Step-by-step edits to a nanobody against a bacterial PilZ domain-containing protein

Target, a bacterial PilZ domain-containing protein (possibly one domain of a longer chain): MSNDNRRFTRIRFGVQAELTVNGEVYHVDQIINLSIGGCLLSLNEEFKTGSQCQVKIMMDPTNSELNIVIEGEIVRCEQRTVAVKFTAIDPDSLFHLRRVVLYNAPDTKLVEDEIQRHPGLV

Starting nanobody, 114 residues: DVQLQESGGGLVQAGGSLRLSCAASGSNSIILTMGWWRQAPGKEREFVARIFGGVNIALADSVKGRFTISIDSAENTLALQMNRLKPEDTAVYYCFALSPGEYWGQGTQVTVSS

Residues in both chains are numbered sequentially along the sequences shown, so the nanobody numbers do not follow an antibody scheme. PilZ domains are best known as bacterial sensors of the messenger cyclic di-GMP. Every structure and outcome below was computed by a structure prediction model, and none has been tested at the bench.

The site on the target combines strands, loops and a helix. Strand residues I11, F13, I32, L34, I57 and M58 are mostly hydrophobic, as are V15 and M59 in the neighboring loops. The helix adds R99, V100, Y103 and N104, which bring charge, an aromatic ring and an amide. In the starting model, the nanobody's first loop (CDR1) lay along the strand and loop residues, with I31 against I11 and F13. In CDR2, R50 hydrogen-bonded to N104 and F52 packed against I31, L34, V100 and N104. In CDR3, F96 and L98 met Y103, while E102 formed a salt bridge with R99.

1. The first design carried three edits to the starting nanobody: T33->L in CDR1, with P100->I and E102->D in CDR3. It outperformed the start in silico by a wide margin and became the current lead, so L33, I100 and D102 were carried forward. T33 had hydrogen-bonded to the target's N104; L33 gave that up but packed on both Y103 and N104. I100 kept P100's contacts with M59 and L66, and D102 kept the salt bridge with R99. The unedited I30 also gained contacts with Q16 and M58. Leucine's larger hydrophobic surface may have helped, but the three edits were not separated.

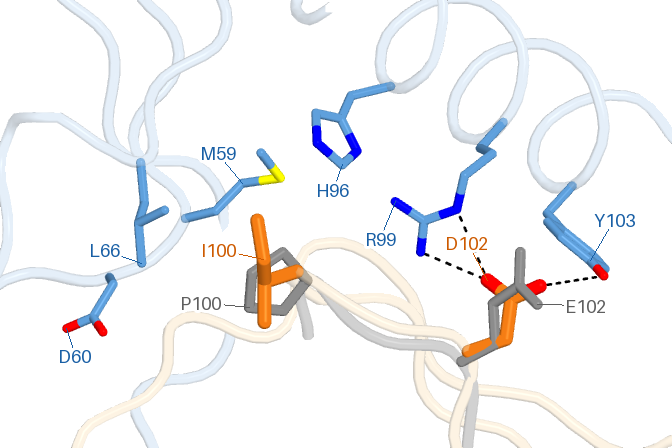
Close-up of P100->I and E102->D, with the old side chains gray, the new ones orange and target residues including M59, L66, R99 and Y103 blue. Throughout, dashed lines are the polar contacts of just the one model drawn; the text goes by what most predictions agree on, which may be fewer bonds.

2. The next design made a single edit in CDR2, R50->Q. It underperformed the current lead in silico, and badly: the model could no longer place the nanobody with confidence. In the lead, R50 packed on the target's N104 and hydrogen-bonded to both its side chain and its backbone. Glutamine is also polar, but it is shorter and uncharged, which probably left it a poor substitute. R50 stayed.

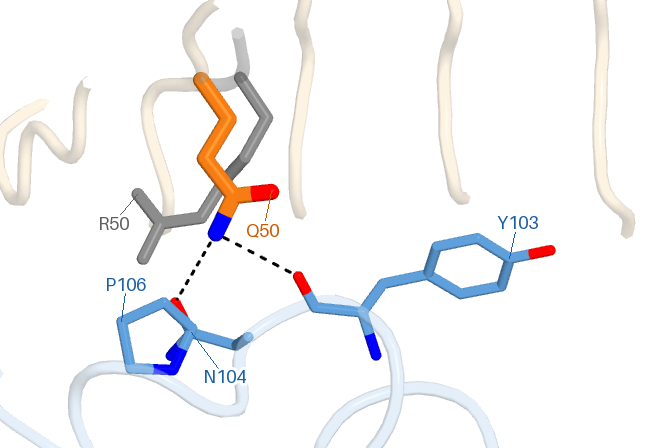
Close-up of R50->Q near the target's Y103, N104 and P106.

3. In CDR3, F96->W was tried alone. This design fell far behind the current lead in silico, again without a trustworthy placement. F96 packs on the target's Y103, and tryptophan would keep the aromatic character while adding bulk. The likeliest reading is that the extra size was not accommodated, though without a reliable model this remains an inference. The lead kept F96.

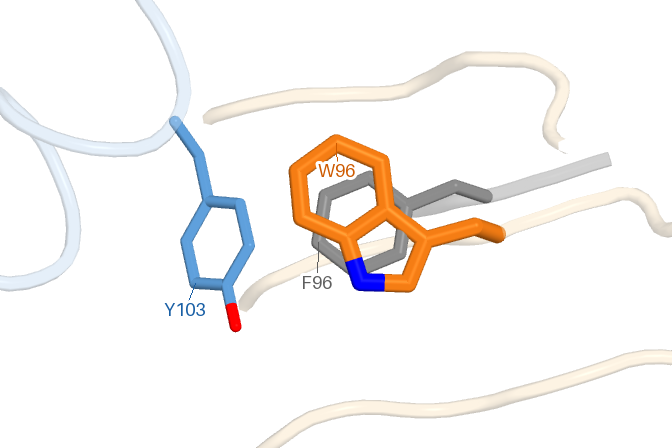
Close-up of F96->W beside the target's Y103.

4. Three edits came together here: S27->N and L33->F in CDR1, and R50->F in CDR2. The design underperformed by a large margin in silico, and its pose was not confident. S27 had only been near the target's I11, whereas L33 packed on Y103 and N104, and R50 held N104 through hydrogen bonds. Phenylalanine cannot replace arginine's charge or its hydrogen bonding, a plausible contributor given the earlier result with R50->Q. The trial does not divide the blame, and none of the edits was kept.

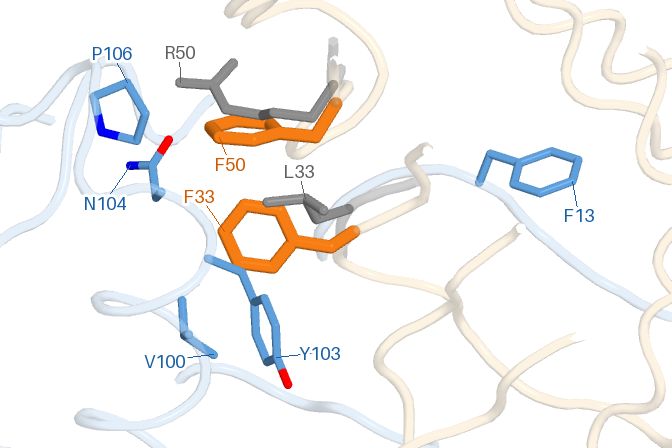
Close-up of R50->F and L33->F, with target residues including F13, V100, Y103 and N104.

5. This design combined L32->N in CDR1 with F96->N and G101->L in CDR3. It too was far worse than the current lead in silico, with no dependable placement. L32 had packed on the target's V15 and M59, F96 on Y103, and the backbone of G101 had hydrogen-bonded to R99. Two hydrophobic side chains became polar amides, which probably suited those neighbors poorly. The share owed to each edit is unknown, and the lead was unchanged.

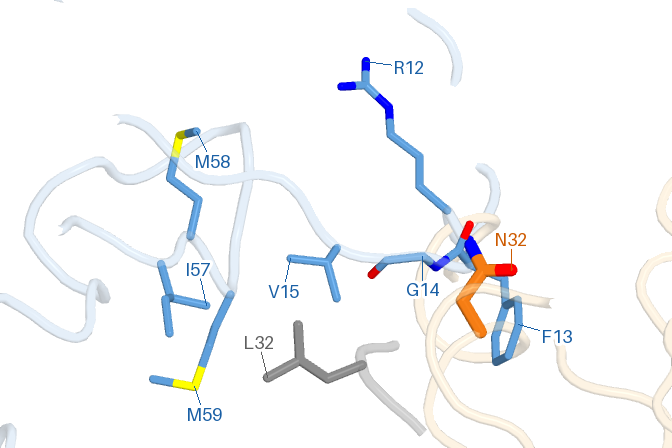
Close-up of L32->N, the variant laid onto the earlier design's pose, with target residues including V15, I57 and M59.

6. Next came L33->I in CDR1 with G53->N and V55->G in CDR2. In silico this design ran level with the current lead, which therefore stayed in place. I33 kept the contacts with the target's Y103 and N104 and added V100. N53 gained hydrogen bonds to Q30 and to the backbones of V15 and I31, where G53 had made only slight contact. Against that, G55 lost most of V55's packing on Q30, and I30 lost its contacts with Q16, M58 and the backbone of M59. These gains and losses may have offset one another.

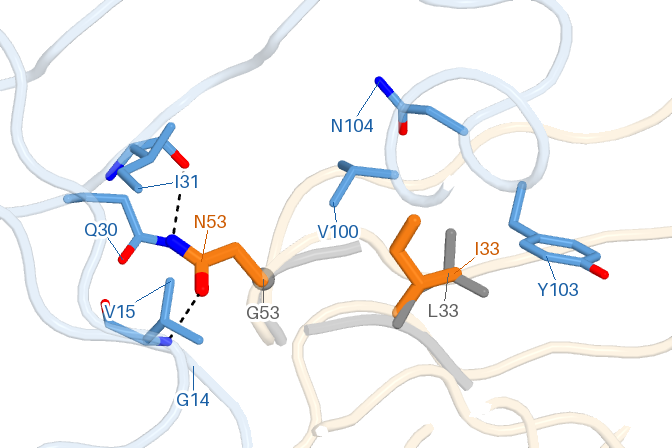
Close-up of G53->N and L33->I, with target residues including V15, Q30, I31, Y103 and N104.

7. A smaller change at the same CDR2 position, G53->A, was tested alone. It underperformed the current lead in silico, plainly but without losing the pose. A53 packed on the target's V15, which G53 had only brushed, while neighboring F52 lost its own contact with V15. One contact was thus exchanged for another, which does not fully explain the drop. G53 was retained.

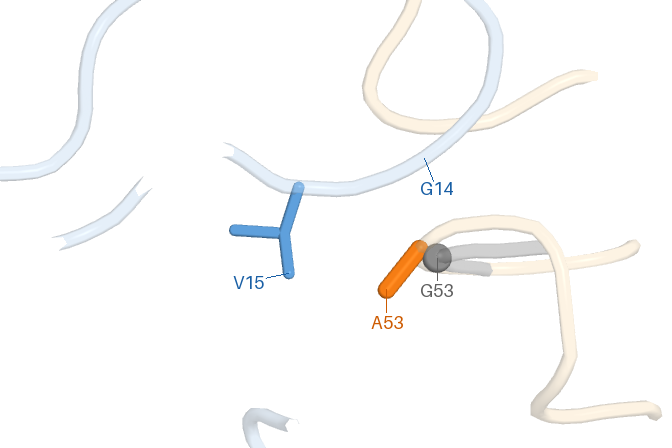
Close-up of G53->A beside the target's G14 and V15.

8. This design changed R50->H in CDR2, and F96->W and D102->E in CDR3. The result was a heavy loss to the current lead in silico, and no confident pose. R50 had bonded to the target's N104, F96 had packed on Y103, and D102 had paired with R99. Single edits at R50 and F96 had already failed on their own, so either change could be enough. Glutamate at 102 is less suspect, since the starting nanobody carried it in a confident model. All three lead residues remained.

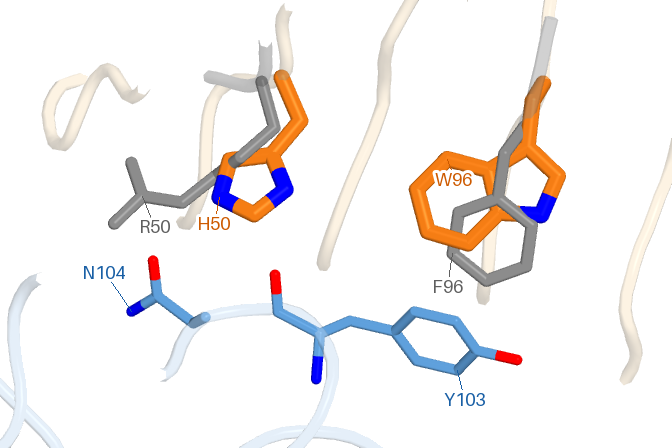
Close-up of R50->H and F96->W near the target's Y103 and N104.

9. S99->E placed a negative charge in CDR3. This single edit underperformed in silico by a wide margin. Even so, the backbone hydrogen bond from position 99 to the target's R99 survived. The recorded losses were elsewhere: I30 lost M58 and its backbone bond with M59, and F52 lost V15. Those changes seem too modest to account for so large a drop, and the cause is unclear. The lead kept S99.

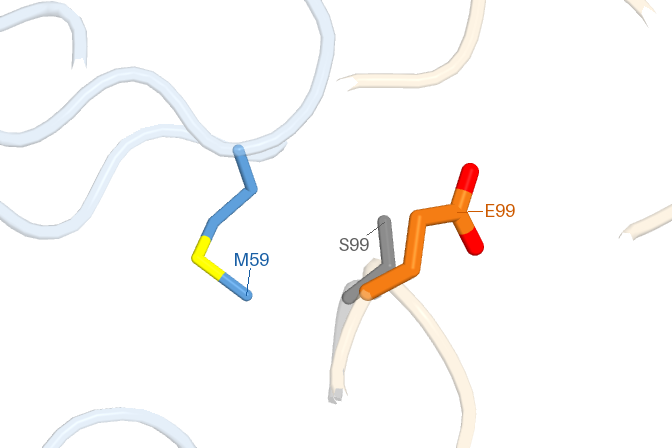
Close-up of S99->E near the target's M59.

10. G26->N was a single edit at the start of CDR1. It neither outperformed nor clearly underperformed the current lead in silico, and was not carried forward. Like G26, N26 only grazed the target's T9 and I11. Nearby, S29 lost a backbone hydrogen bond with R12. The larger polar side chain found no new partner, which is consistent with the flat result.

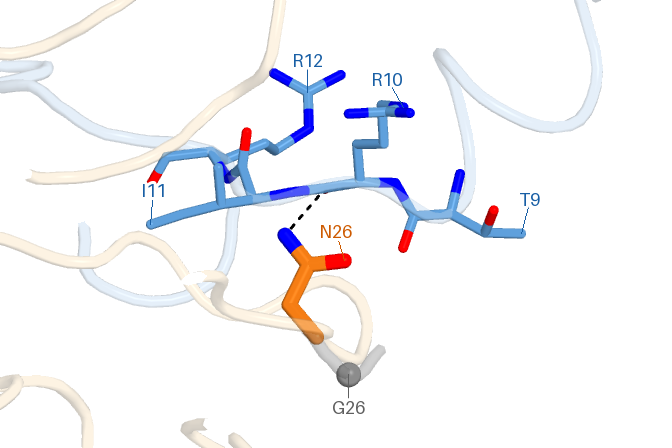
Close-up of G26->N near the target's T9, R10, I11 and R12.

11. Three edits were combined: F52->W in CDR2, with L98->I and D102->S in CDR3. The design underperformed the current lead in silico, though its pose held. W52 kept F52's contacts with V15, I31, V100 and N104 on the target, and added L34 and a side-chain hydrogen bond to the backbone of I31. I98 lost its packing on R99, and S102 lost both the salt bridge with R99 and the hydrogen bond to Y103. Serine has no charge to pair with R99, a likely part of the deficit, but the edits were not isolated. The lead stood.

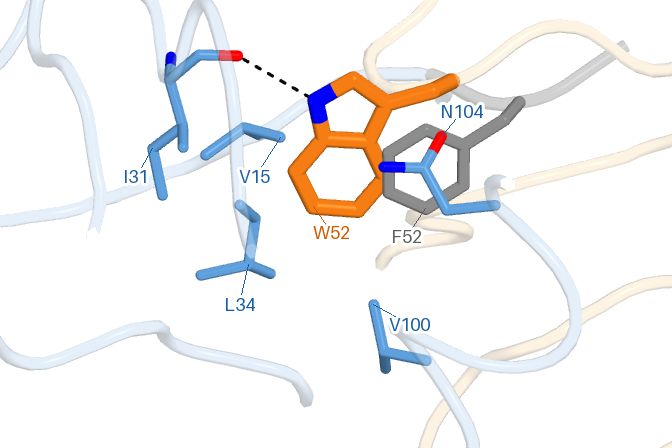
Close-up of F52->W among the target's V15, I31, L34, V100 and N104.

12. F96->V went in the opposite direction from tryptophan, to a smaller side chain. Tested alone, it underperformed the current lead in silico, by less than F96->W had. V96 still packed on the target's Y103, while L32 lost its contact with V15. Valine has no aromatic ring and offers less surface, which may explain the weaker result. F96 was kept.

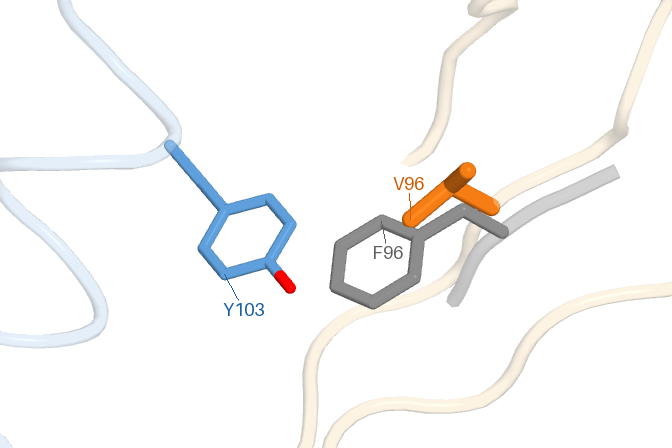
Close-up of F96->V beside the target's Y103.

13. L32->V in CDR1, R50->T in CDR2 and L98->D in CDR3 were made together. In silico the design trailed the current lead by a large margin, and the nanobody was not placed reliably. L32 had packed on the target's V15 and M59, R50 had bonded to N104, and L98 had packed on R99, V100 and Y103. Threonine lacks arginine's length and charge, so the loss of R50 may again have mattered, but the trial cannot assign the failure. Nothing was carried forward.

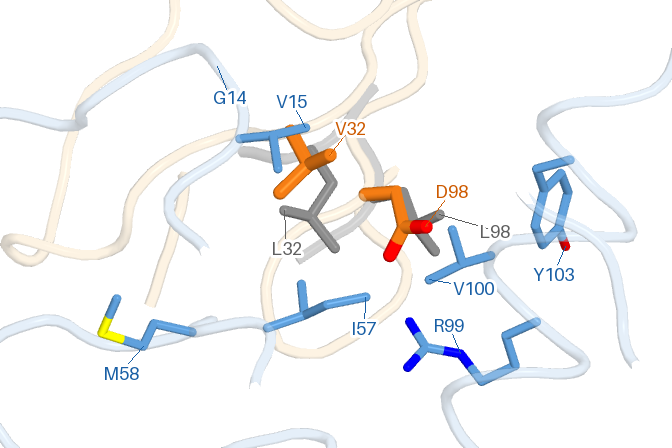
Close-up of L32->V and L98->D, the variant laid onto the earlier design's pose, with target residues including V15, M59, R99, V100 and Y103.

14. L33->F in CDR1 was now tried on its own. It underperformed the current lead very heavily in silico, and the confident pose was lost. L33 packs on the target's Y103 and N104. Phenylalanine is also hydrophobic, so its larger aromatic ring is the probable difficulty, particularly as isoleucine had been tolerated there in a combination. L33 remained in the lead.

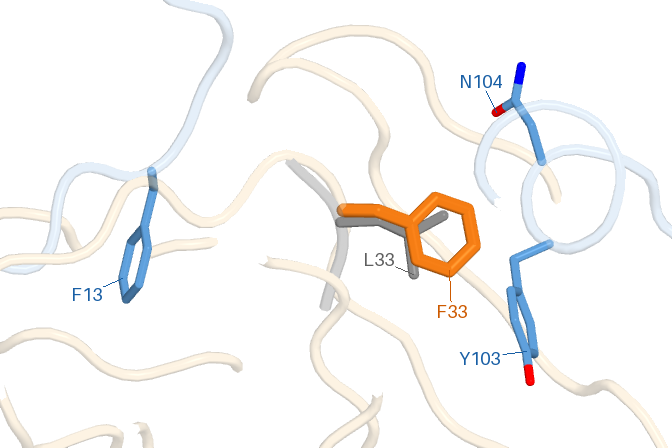
Close-up of L33->F near the target's F13, Y103 and N104.

15. The single edit F52->Y added a hydroxyl group in CDR2. This design underperformed in silico, a plain loss with the pose intact. Y52 still packed on the target's V15, V100 and N104, but no longer on I31. The added polar group may have been less welcome beside that hydrophobic residue. The current lead kept F52.

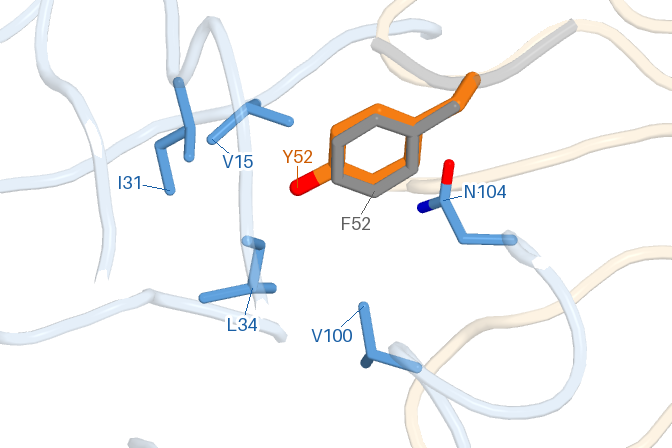
Close-up of F52->Y among the target's V15, I31, L34, V100 and N104.

16. N28->D in CDR1, G54->P in CDR2 and I100->S in CDR3 formed the next set. Together they underperformed the current lead in silico. D28 packed on the target's P61 and T62, and P54 gained F13. S100, however, was left with only marginal contact where I100 had packed on M59 and L66 and made a backbone bond to R99. F52 also lost V15. Serine's small, polar side chain is a reasonable suspect, but its effect was not isolated. The lead did not change.

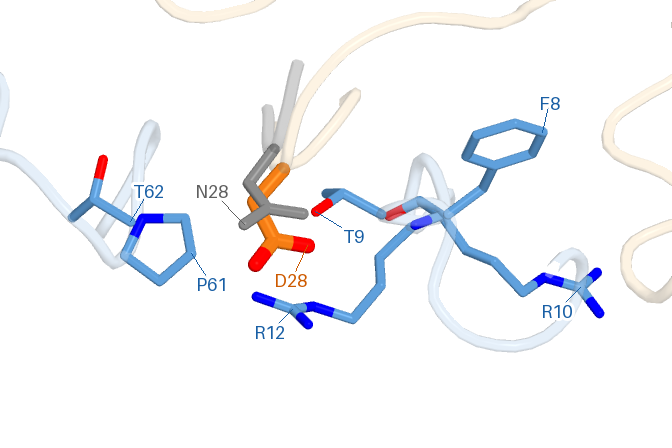
Close-up of N28->D, with target residues including R10, P61 and T62.

17. This design joined I31->H in CDR1, G54->W in CDR2 and G101->K in CDR3. It underperformed the current lead in silico, and the nanobody shifted on the target. I31 had packed on I11 and F13 and formed backbone bonds with R12 and G14; H31 made only faint contact with M59 and D60. W54 gained F13 and Q16, and K101 kept the backbone bond to R99. Polar histidine may suit the hydrophobic strand less well than isoleucine, though the three effects are entangled. None was adopted.

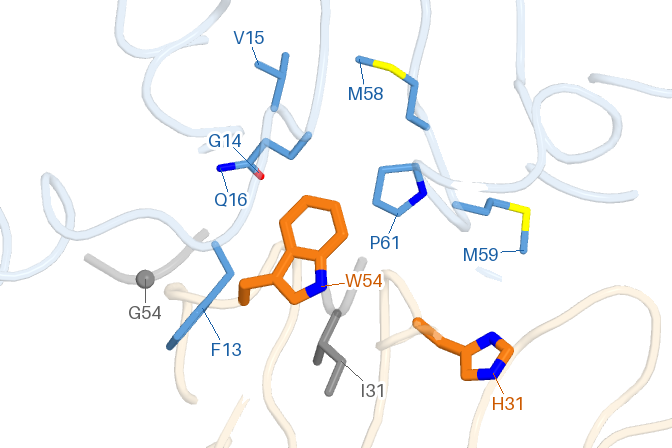
Close-up of I31->H and G54->W, with target residues including F13, Q16 and M59.

18. I30->A in CDR1 was combined with G53->S and G54->W in CDR2. The outcome was another plain loss to the current lead in silico. I30 had packed on the target's Q16, M58, M59 and P61. A30 packed only on V15, though it kept the backbone bond with M59. S53 gained a hydrogen bond to the backbone of I31, and W54 packed on F13. Alanine's smaller hydrophobic surface may have cost more than these gains returned, but no single edit can be blamed. I30, G53 and G54 stayed.

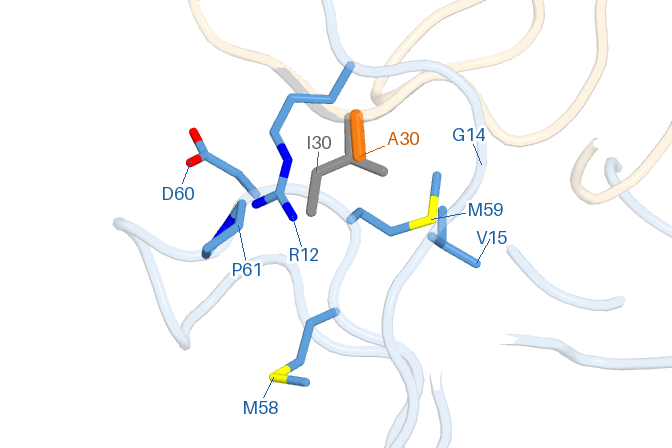
Close-up of I30->A, with target residues including V15, M58, M59 and P61.

19. F52->W returned as a single edit in CDR2. This time the design outperformed the current lead in silico, by a plain margin, and replaced it. F52 had packed on the target's V15, I31, V100 and N104. W52 kept all four, added L34, and gained a side-chain hydrogen bond to the backbone of I31. Its larger aromatic surface and polar NH group plausibly account for the gain. The same contacts had appeared in the earlier combination, so the deficit there probably came with L98->I, D102->S or both.

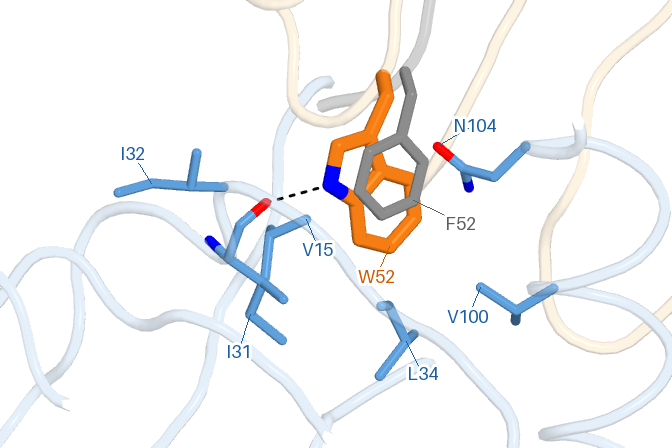
Close-up of F52->W, with target residues including V15, I31, L34, V100 and N104.

The last design was the best of the run and far outperformed the starting nanobody in silico. It carries T33->L, F52->W, P100->I and E102->D.

Final nanobody: DVQLQESGGGLVQAGGSLRLSCAASGSNSIILLMGWWRQAPGKEREFVARIWGGVNIALADSVKGRFTISIDSAENTLALQMNRLKPEDTAVYYCFALSIGDYWGQGTQVTVSS

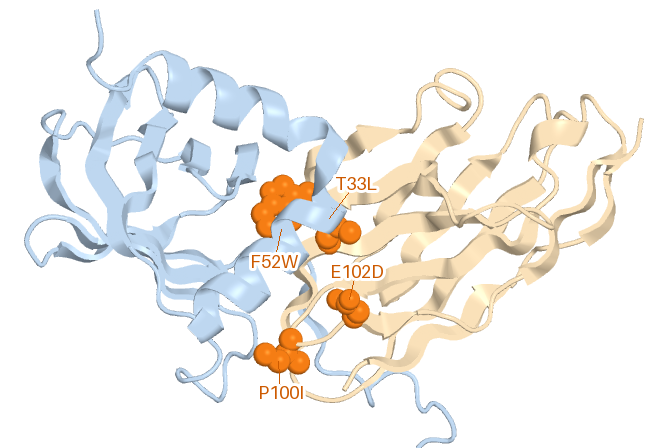
The whole final complex, with the target pale blue, the binder pale orange and the side chains that differ from the start shown as orange spheres.

What this target wants, as far as the predictions show, is a binder that joins its hydrophobic strand and loop surface to the helix carrying R99, Y103 and N104. The clearest requirement is at binder position 50. Arginine was favored there, and glutamine alone failed badly; phenylalanine, histidine and threonine also failed, but in combinations. Position 96 favored phenylalanine against Y103: tryptophan failed badly, and valine fell short. Position 33 favored a medium-sized aliphatic side chain. Leucine was in every lead after the start and isoleucine was tolerated in a combination, while phenylalanine was strongly disfavored.

At position 52 the predictions favor tryptophan over phenylalanine, and phenylalanine over tyrosine. Position 102 appears to want an acid facing R99; aspartate and glutamate both formed the salt bridge, and serine lost it in a weaker combination. Hydrophobic residues at 30, 31, 32, 98 and 100 are also sensible to keep, although replacements there were tested only alongside other edits.

The predictions advise against glutamate at 99 and alanine at 53. Asparagine at 53 was tolerated in one combination, so that position is not closed to every side chain. Position 26 seems neutral to asparagine. Proline and tryptophan at 54 gained contacts but appeared only in designs that lost ground, so their own effect remains open.